Researcher: The target is a bacterial DUF1905 domain-containing protein.

Target sequence: MKKEALPFLKFKAKIELIGINPFVFLPGKTLQKLFLQAGKDKGKIPIRMKIDGHEFQQTIIKYSGHWRLYLNGPMRNAAGKDLGDMATFEIHFDPTPRNIEAPKAFISALNKEPRAKRVYEQCSASLQLEINRYLSRLKTAESLEKNIHRAINFLLGKERFIGRAQPLPGTNK

Starting minibinder: MSLAEELFEKIKKMPDDKGIEYFEKFLEENKGILSKEKLEDIVEQVKIFYISNGLDSLEGFYEIV

Here is the predicted structure of the unmutated complex.
């Protein structure tokens, strides 16, 4: 287990648009150093970052042959920046484990539905994280309650949830 | 404005759960109308949008197409 803080990698870049997604390119040397920090150069690379001093978590993704740092609305609003603007970035690999606990209300709902709980426990760790992260980001009690109901029905095989038709591969017919 | 552009403009303004529900409906309504290649490109762009907002993986959208 490493206790060393990873150094921030600093660069400046212009905000561009691809499809619907604002982003910046990473300089080649910055990207190379990020790969060394992460121990990989494929898949999604989670980072901690700053844009003009404002702190965020983000994930670096390769799309259509290019690695891009995507900039969501909150990031751009915090920095007061938009398309065509230059901004100063600081990034490093985020080694923090990606475990997200299920919201307490979801745990309670699972305990009341033993069949759904059993299916949830058989789901891949990746699917469990996807569900937990989605529910954990909901902003209102109403949205959380509605989506917990949908998640339970999904685990029982009754409805699609977050695009997925079924919780366990090959269990449907 | 194309159907894809209209979709993007709407989901950008929605809370994540409403946008994902809208996107799932969009995919169901347009499979068999738009090409699979076009729908997969839309899925990738929308997936990137939500992942950049802090959600995870979202590979399930490809199951609809």
């Amino acid at each position: 287990m490493k206790k060393e803080a990873l150094p921030f990698l600093k660069f400046k870049a212009k905000i561009e648009l691809i499809g619907i997604n604002p982003f910046v390119f990473l300089p080649g040397k910055t990207l190379q150093k990020l790969f060394l920090q992460a121990g990989k150069d494929k898949g999604k690379i989670p980072i901690r970052m700053k844009i003009d001093g404002h702190e965020f978590q983000q994930t670096i993704i390769k799309y259509s042959g290019h690695w891009r740092l995507y900039l969501n609305g909150p990031m751009r609003n915090a920095a007061g920046k938009d398309l065509g603007d230059m901004a100063t970035f600081e990034i490093h690999f985020d080694p923090t484990p990606r475990n997200i606990e299920a919201p307490k209300a979801f745990i309670s709902a699972l305990n009341k539905e033993p069949r759904a709980k059993r299916v949830y426990e058989q789901c891949s760790a990746s699917l469990q994280l996807e569900i937990n992260r989605y529910l954990s980001r909901l902003k209102t009690a109403e949205s959380l309650e509605k989506n917990i109901h949908r998640a339970i029905n999904f685990l029982l095989g009754k409805e699609r949830f977050i695009g997925r038709a079924q919780p366990l591969p090959g269990t449907n017919k | 404005m194309s159907l894809a552009e209209e979709l993007f403009e709407k989901i950008k303004k929605m809370p994540d759960d409403k946008g994902i529900e809208y996107f799932e409906k969009f995919l169901e309504e347009n499979k068999g109308i738009l090409s699979k290649e076009k729908l997969e490109d839309i899925v990738e762009q929308v997936k990137i949008f939500y992942i950049s907002n802090g959600l995870d993986s979202l590979e399930g959208f490809y199951e609809i197409v």

Modeller: All structures and changes in binding described here are predicted rather than measured.

Researcher: The first mutant is I48→P/L55→I/E63→D. Binder I48 rests on target N21, Y63 and Y70, binder L55 on target Y134 and R137, and binder E63 pairs with target R164. What is the consequence?

Modeller: Reduced predicted binding. The substituted residues lose target Y63, R137 and R164, respectively. Proline probably strains helix 3, and aspartate may be too short for the salt bridge.

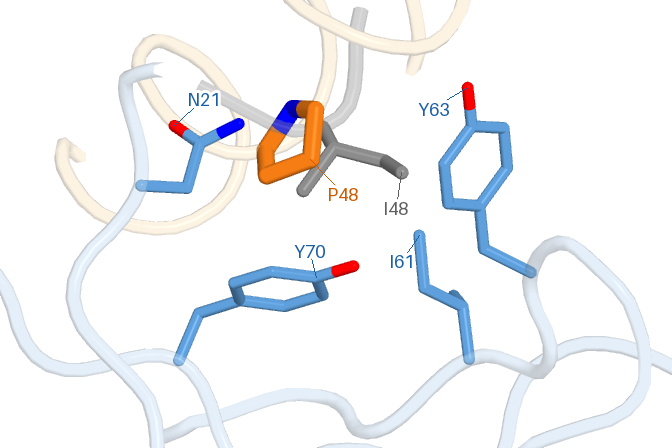
I48→P, with the old side chain gray, the new one orange, and target N21, I61, Y63 and Y70 blue. Each close-up shows one of several predicted models, with close polar atoms joined by dashes; only those that persist from model to model count as bonds in the text.

Researcher: Binder F49 touches target I20, binder S57 hydrogen-bonds to target E130, and binder E59 grazes target R164. Does F49→Y/S57→G/E59→D improve binding, or is it a liability?

Modeller: It improves predicted binding and becomes the parent sequence. The tyrosine keeps target I20, and its backbone bonds to target N21. Glycine gives up serine's bond but may let the loop settle, since binder L55 and D56 gain contacts with target R133.

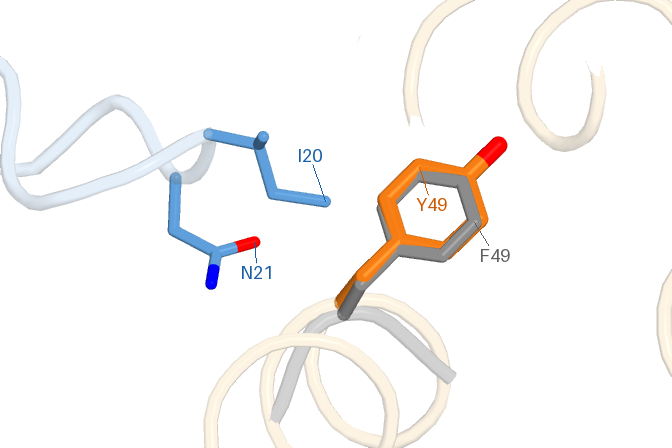
F49→Y beside target I20 and N21.

Researcher: Should L3→K/K18→E/I51→E be avoided? Binder L3 has no steady contact, binder K18 lies near target K146, and binder I51 rests against target I61.

Modeller: No, it boosts predicted binding and becomes the parent sequence. Positions 3 and 18 make no lasting contact, binder E51 brushes target K44, and helix 1 gains packing on target G19 and I20. Removing the repulsion between lysines may contribute.

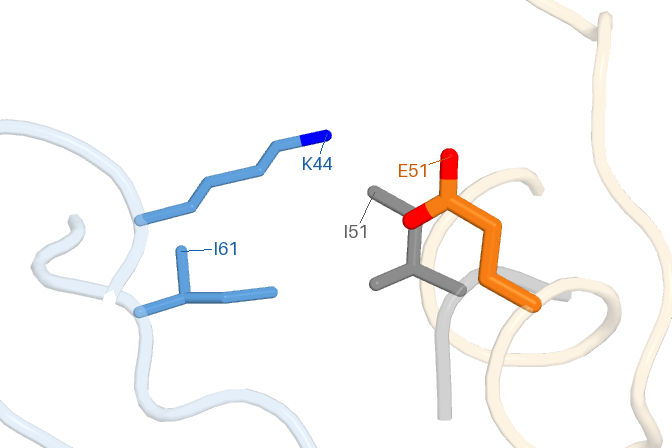
I51→E with target K44 and I61.

Researcher: Binder D17 hydrogen-bonds to target S143 and N147, binder I48 meets target N21 and Y70, and binder G57 skims the surface. Sort D17→F/I48→Q/G57→K: stronger, weaker or no change.

Modeller: A far weaker binder, by prediction. No reliable bound arrangement emerges, so contacts cannot explain it, though phenylalanine could not make aspartate's hydrogen bonds.

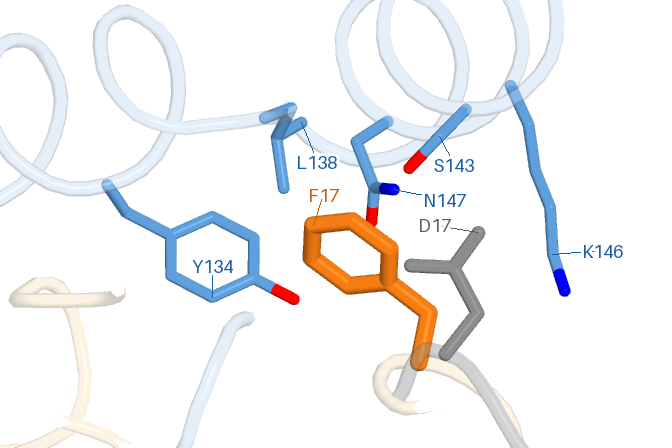
D17→F laid onto the parent's pose, near target L138, S143 and N147.

Researcher: Should Y49→F/S52→A/F61→M bind worse than the parent sequence? Binder Y49 contacts target I20 and N21, binder S52 bonds to target N72, and binder F61 rests on target I162 and G163.

Modeller: No, it is predicted to bind about the same, and the parent stays. Positions 49 and 52 keep their backbone bonds, and methionine still reaches target I162. Both hydroxyl groups therefore seem dispensable.

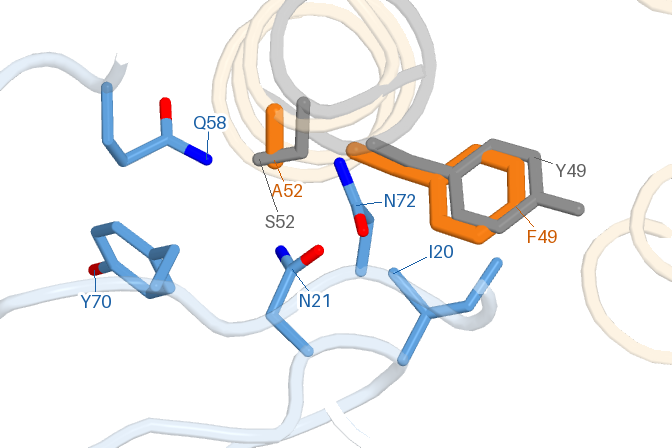
S52→A and Y49→F with target I20, N21, Q58 and N72.

Researcher: Summarise the effect of E18→K/V43→I/G57→S. Of these binder residues, only G57 touches the target, and lightly.

Modeller: Reduced binding is expected. The serine backbone bonds to target R164, but helix 1 loses packing on target G19 and I20. Two retained substitutions are reversed here, suggesting that at least one matters, although V43→I could also be responsible.

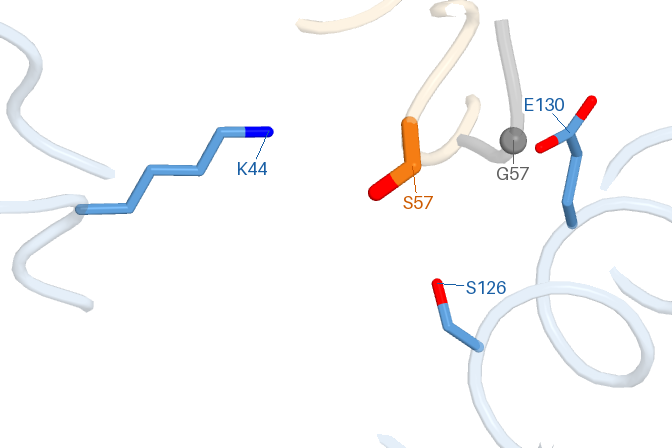
G57→S, with the old binder laid onto the new pose, near target K44, S126 and E130.

Researcher: Binder E21 pairs with target K146 and R150, while binder F61 and I64 cover the target's I162–G163 loop. Is E21→D/F61→K/I64→L an improvement or a liability?

Modeller: A large predicted liability. Aspartate retains only target R150, lysine merely grazes target R160, and leucine has no steady contact. Shortening the acid and putting charge on a hydrophobic patch probably both hurt.

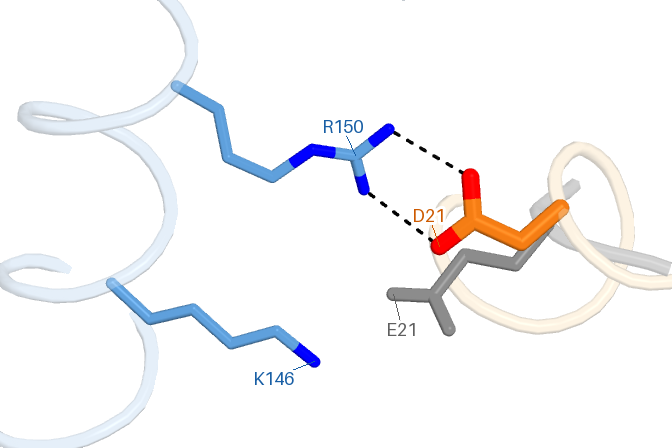
E21→D with target K146 and R150.

Researcher: Binder F8 lies on target G19 and I20, binder K47 near target K44, and binder I48 on target N21 and Y70. Should F8→N/K47→V/I48→E be avoided?

Modeller: Yes, predicted binding drops. Asparagine loses target G19 and glutamate loses target N21, to which binder Q45 and Y49 also each lose a hydrogen bond. Making two hydrophobic contacts polar apparently outweighs relieving the repulsion between lysines.

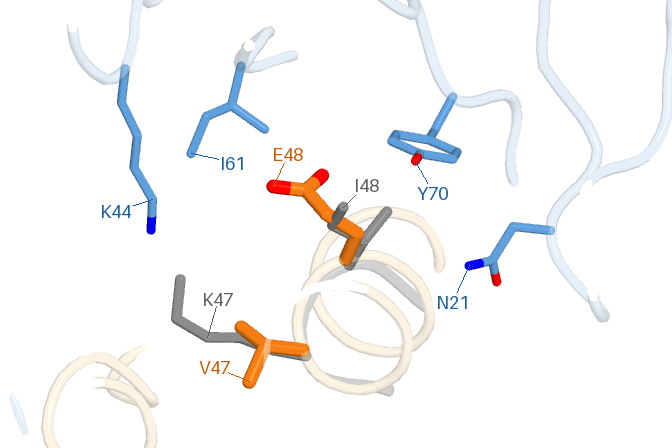
I48→E and K47→V near target N21, K44 and Y70.

Researcher: Is E44→Q/Q45→R/E51→I stronger, weaker or unchanged? Binder E44 leans on target Y63, binder Q45 hydrogen-bonds to target N21, and binder E51 brushes target K44.

Modeller: Weaker, as modelled. Glutamine keeps target Y63, arginine joins it there, and isoleucine finds target T59. Losing the bonds to target N21 is a plausible cause.

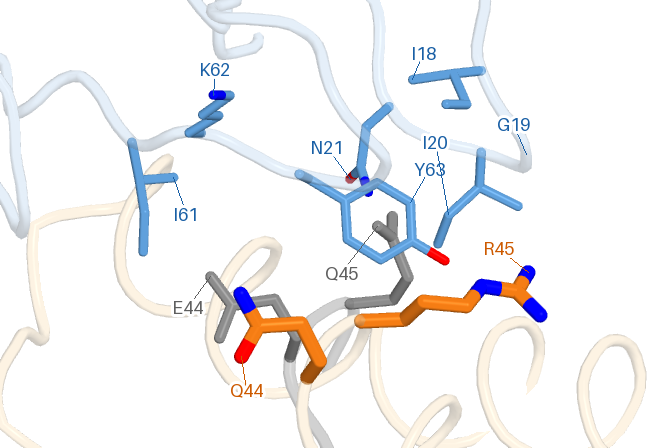
Q45→R and E44→Q near target I20, N21 and Y63.

Researcher: Binder I20 grazes target Y134 and I162, binder E51 grazes target K44, and binder D56 lies against target R133. Should I20→Y/E51→V/D56→W bind worse than the parent sequence?

Modeller: Yes, far worse in the prediction. Both new rings reach target Y134, while binder L58 loses it and valine has no steady partner. The bulky rings may crowd this site.

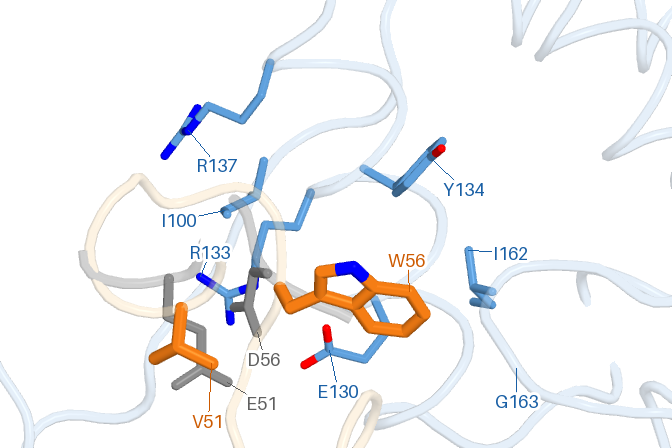
D56→W and E51→V with target R133, Y134 and I162.

Researcher: What does D17→R/E24→F/I64→H do to binding? Binder D17 bonds to target S143 and N147, binder E24 to target R160 and G163, and binder I64 touches that same glycine.

Modeller: Predicted binding is greatly reduced. Arginine sits near target R150, and phenylalanine replaces polar bonds with packing, though histidine bonds to target R160. This basic surface probably needs acidic partners.

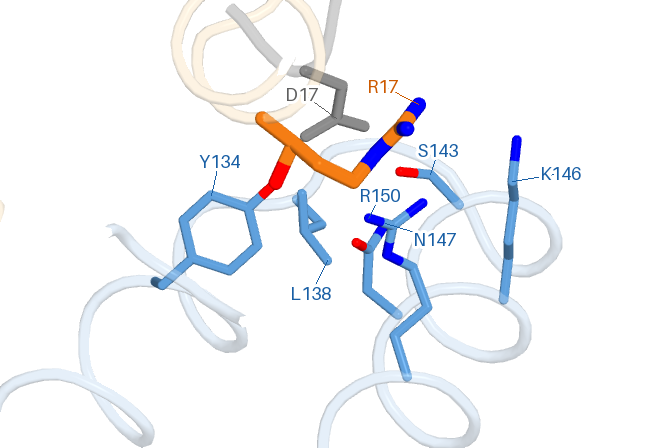
D17→R with target S143, K146, N147 and R150.

Researcher: Binder K12 touches target I20, binder D16 skims target K139, and binder I48 meets target N21 and Y70. Does K12→E/D16→L/I48→V help, or is it a liability?

Modeller: It is a predicted liability. Leucine gains target Y134, R137 and L138, and valine keeps isoleucine's partners. However, binder positions 8, 11 and 12 lose contacts with the target's G19–I20 loop, which may cost more.

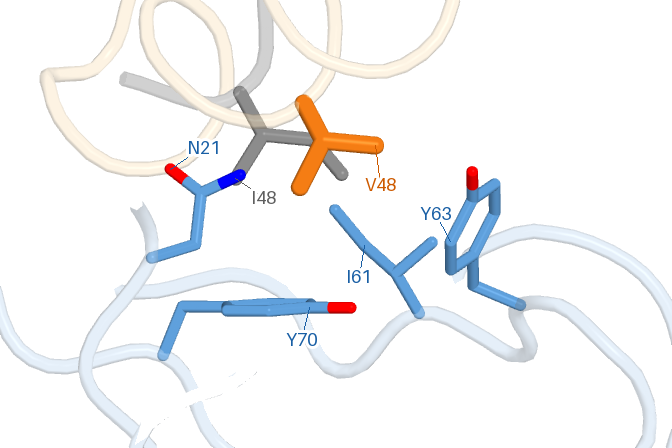
I48→V among target N21, I61, Y63 and Y70.

Researcher: Should E44→W/Y49→I/N53→Q be avoided? The old residues contact target Y63, target I20 and N21, and target K139, respectively.

Modeller: Yes, computed binding drops sharply. There is no trustworthy pose to explain why, though losing the ring at binder position 49 is one possibility.

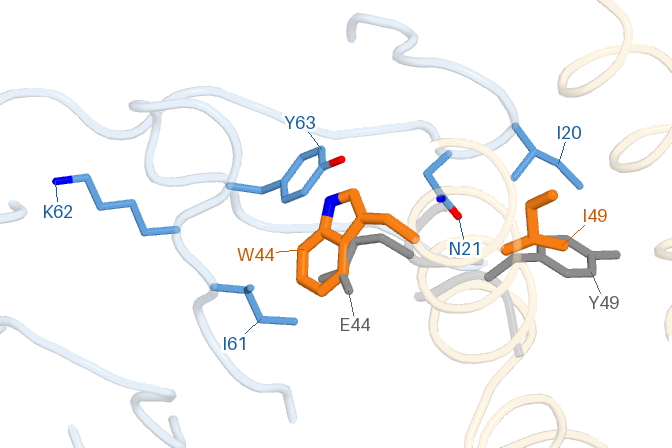
E44→W and Y49→I laid onto the parent's pose, near target I20, N21 and Y63.

Researcher: Binder F8 and Y49 both touch target I20, and binder D17 bonds to target S143 and N147. Which bin fits F8→Y/D17→N/Y49→N: stronger, weaker or no change?

Modeller: Much weaker predicted binding, with no dependable placement on the target. The lost charge at position 17 or the lost ring at 49 could be responsible, but neither is isolated.

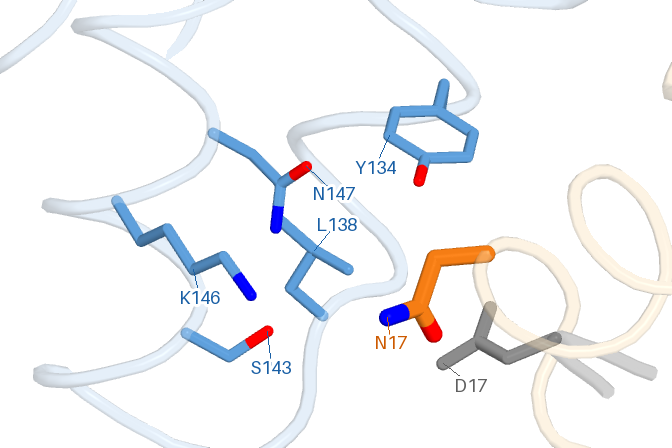
D17→N near target S143, K146 and N147.

Researcher: Binder K47 faces target K44, binder I48 meets target N21 and Y70, and binder D59 grazes target E130 and R164. Should K47→E/I48→P/D59→E bind worse than the parent sequence?

Modeller: Yes, it is expected to bind worse. The glutamates form salt bridges with target K44 and R133, but binder E59 also approaches the like-charged target E130. Proline loses target N21 and may again distort helix 3.

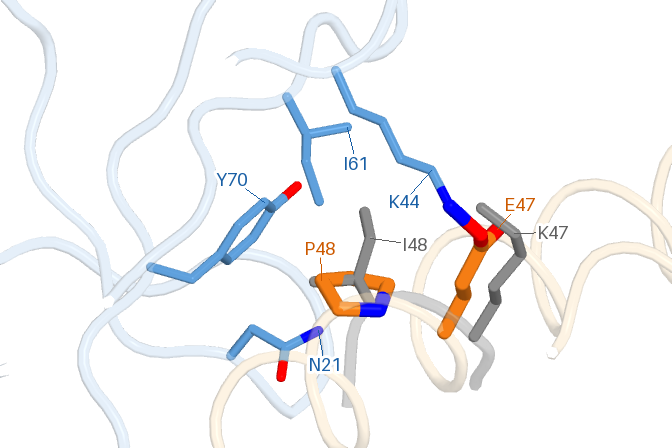
I48→P and K47→E with target N21, K44 and Y70.

Researcher: Summarise the consequence of I20→P/E40→L/V65→I. Binder I20 only brushes target Y134 and I162, and the other two have no steady contact.

Modeller: Enhanced predicted binding, so these substitutions are kept. Proline sits against target Y134, binder D17 gains target L138 and K139, and positions 40 and 65 stay off the interface. A compact ring early in helix 2 may allow a closer fit, though the credit cannot be assigned to it alone.

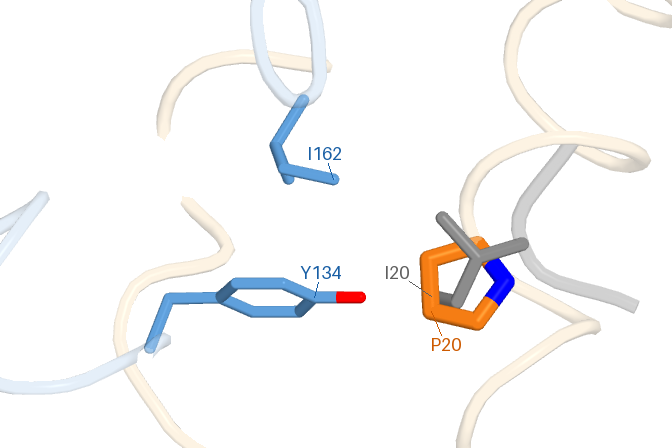
I20→P beside target Y134 and I162.

Researcher: Which design is best overall?

Modeller: The one combining F49→Y/S57→G/E59→D, L3→K/K18→E/I51→E and I20→P/E40→L/V65→I. It is predicted to bind far better than the start, with a confidently modelled interface.

Its sequence: MSKAEELFEKIKKMPDDEGPEYFEKFLEENKGILSKEKLLDIVEQVKIYYESNGLDGLDGFYEII

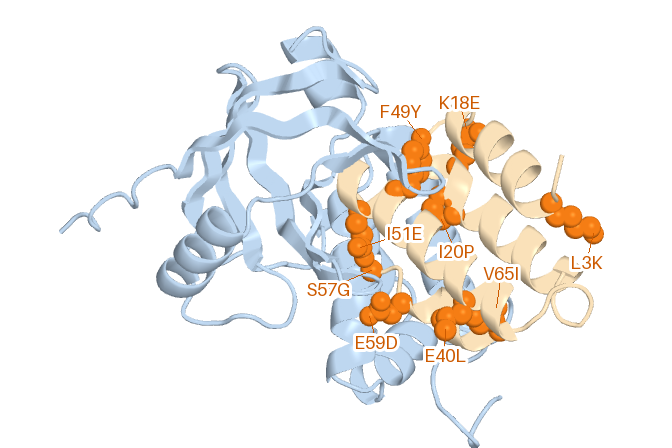
The final complex, with the target pale blue, the binder pale orange, and side chains that differ from the start as orange spheres.

Researcher: What does this target want from a binder?

Modeller: The predictions favor acids facing its basic surface: binder D17 at target K139 and S143, binder E21 at target K146 and R150, binder E24 and E28 at target R160, and binder E63 at target R164. They also favor aromatic rings at binder 8 and 49 around target I20, binder Q45 and I48 beside target N21, and hydrophobic side chains at binder 61 and 64 over target I162 and G163. Compact residues seem to suit binder positions 20 and 57.

Because substitutions come in groups, individual roles remain inferences. The predictions argue against replacing binder D17 or I48, adding positive charge near target K146 and R150, crowding target Y134 with large rings, and loosening helix 1 from target I20.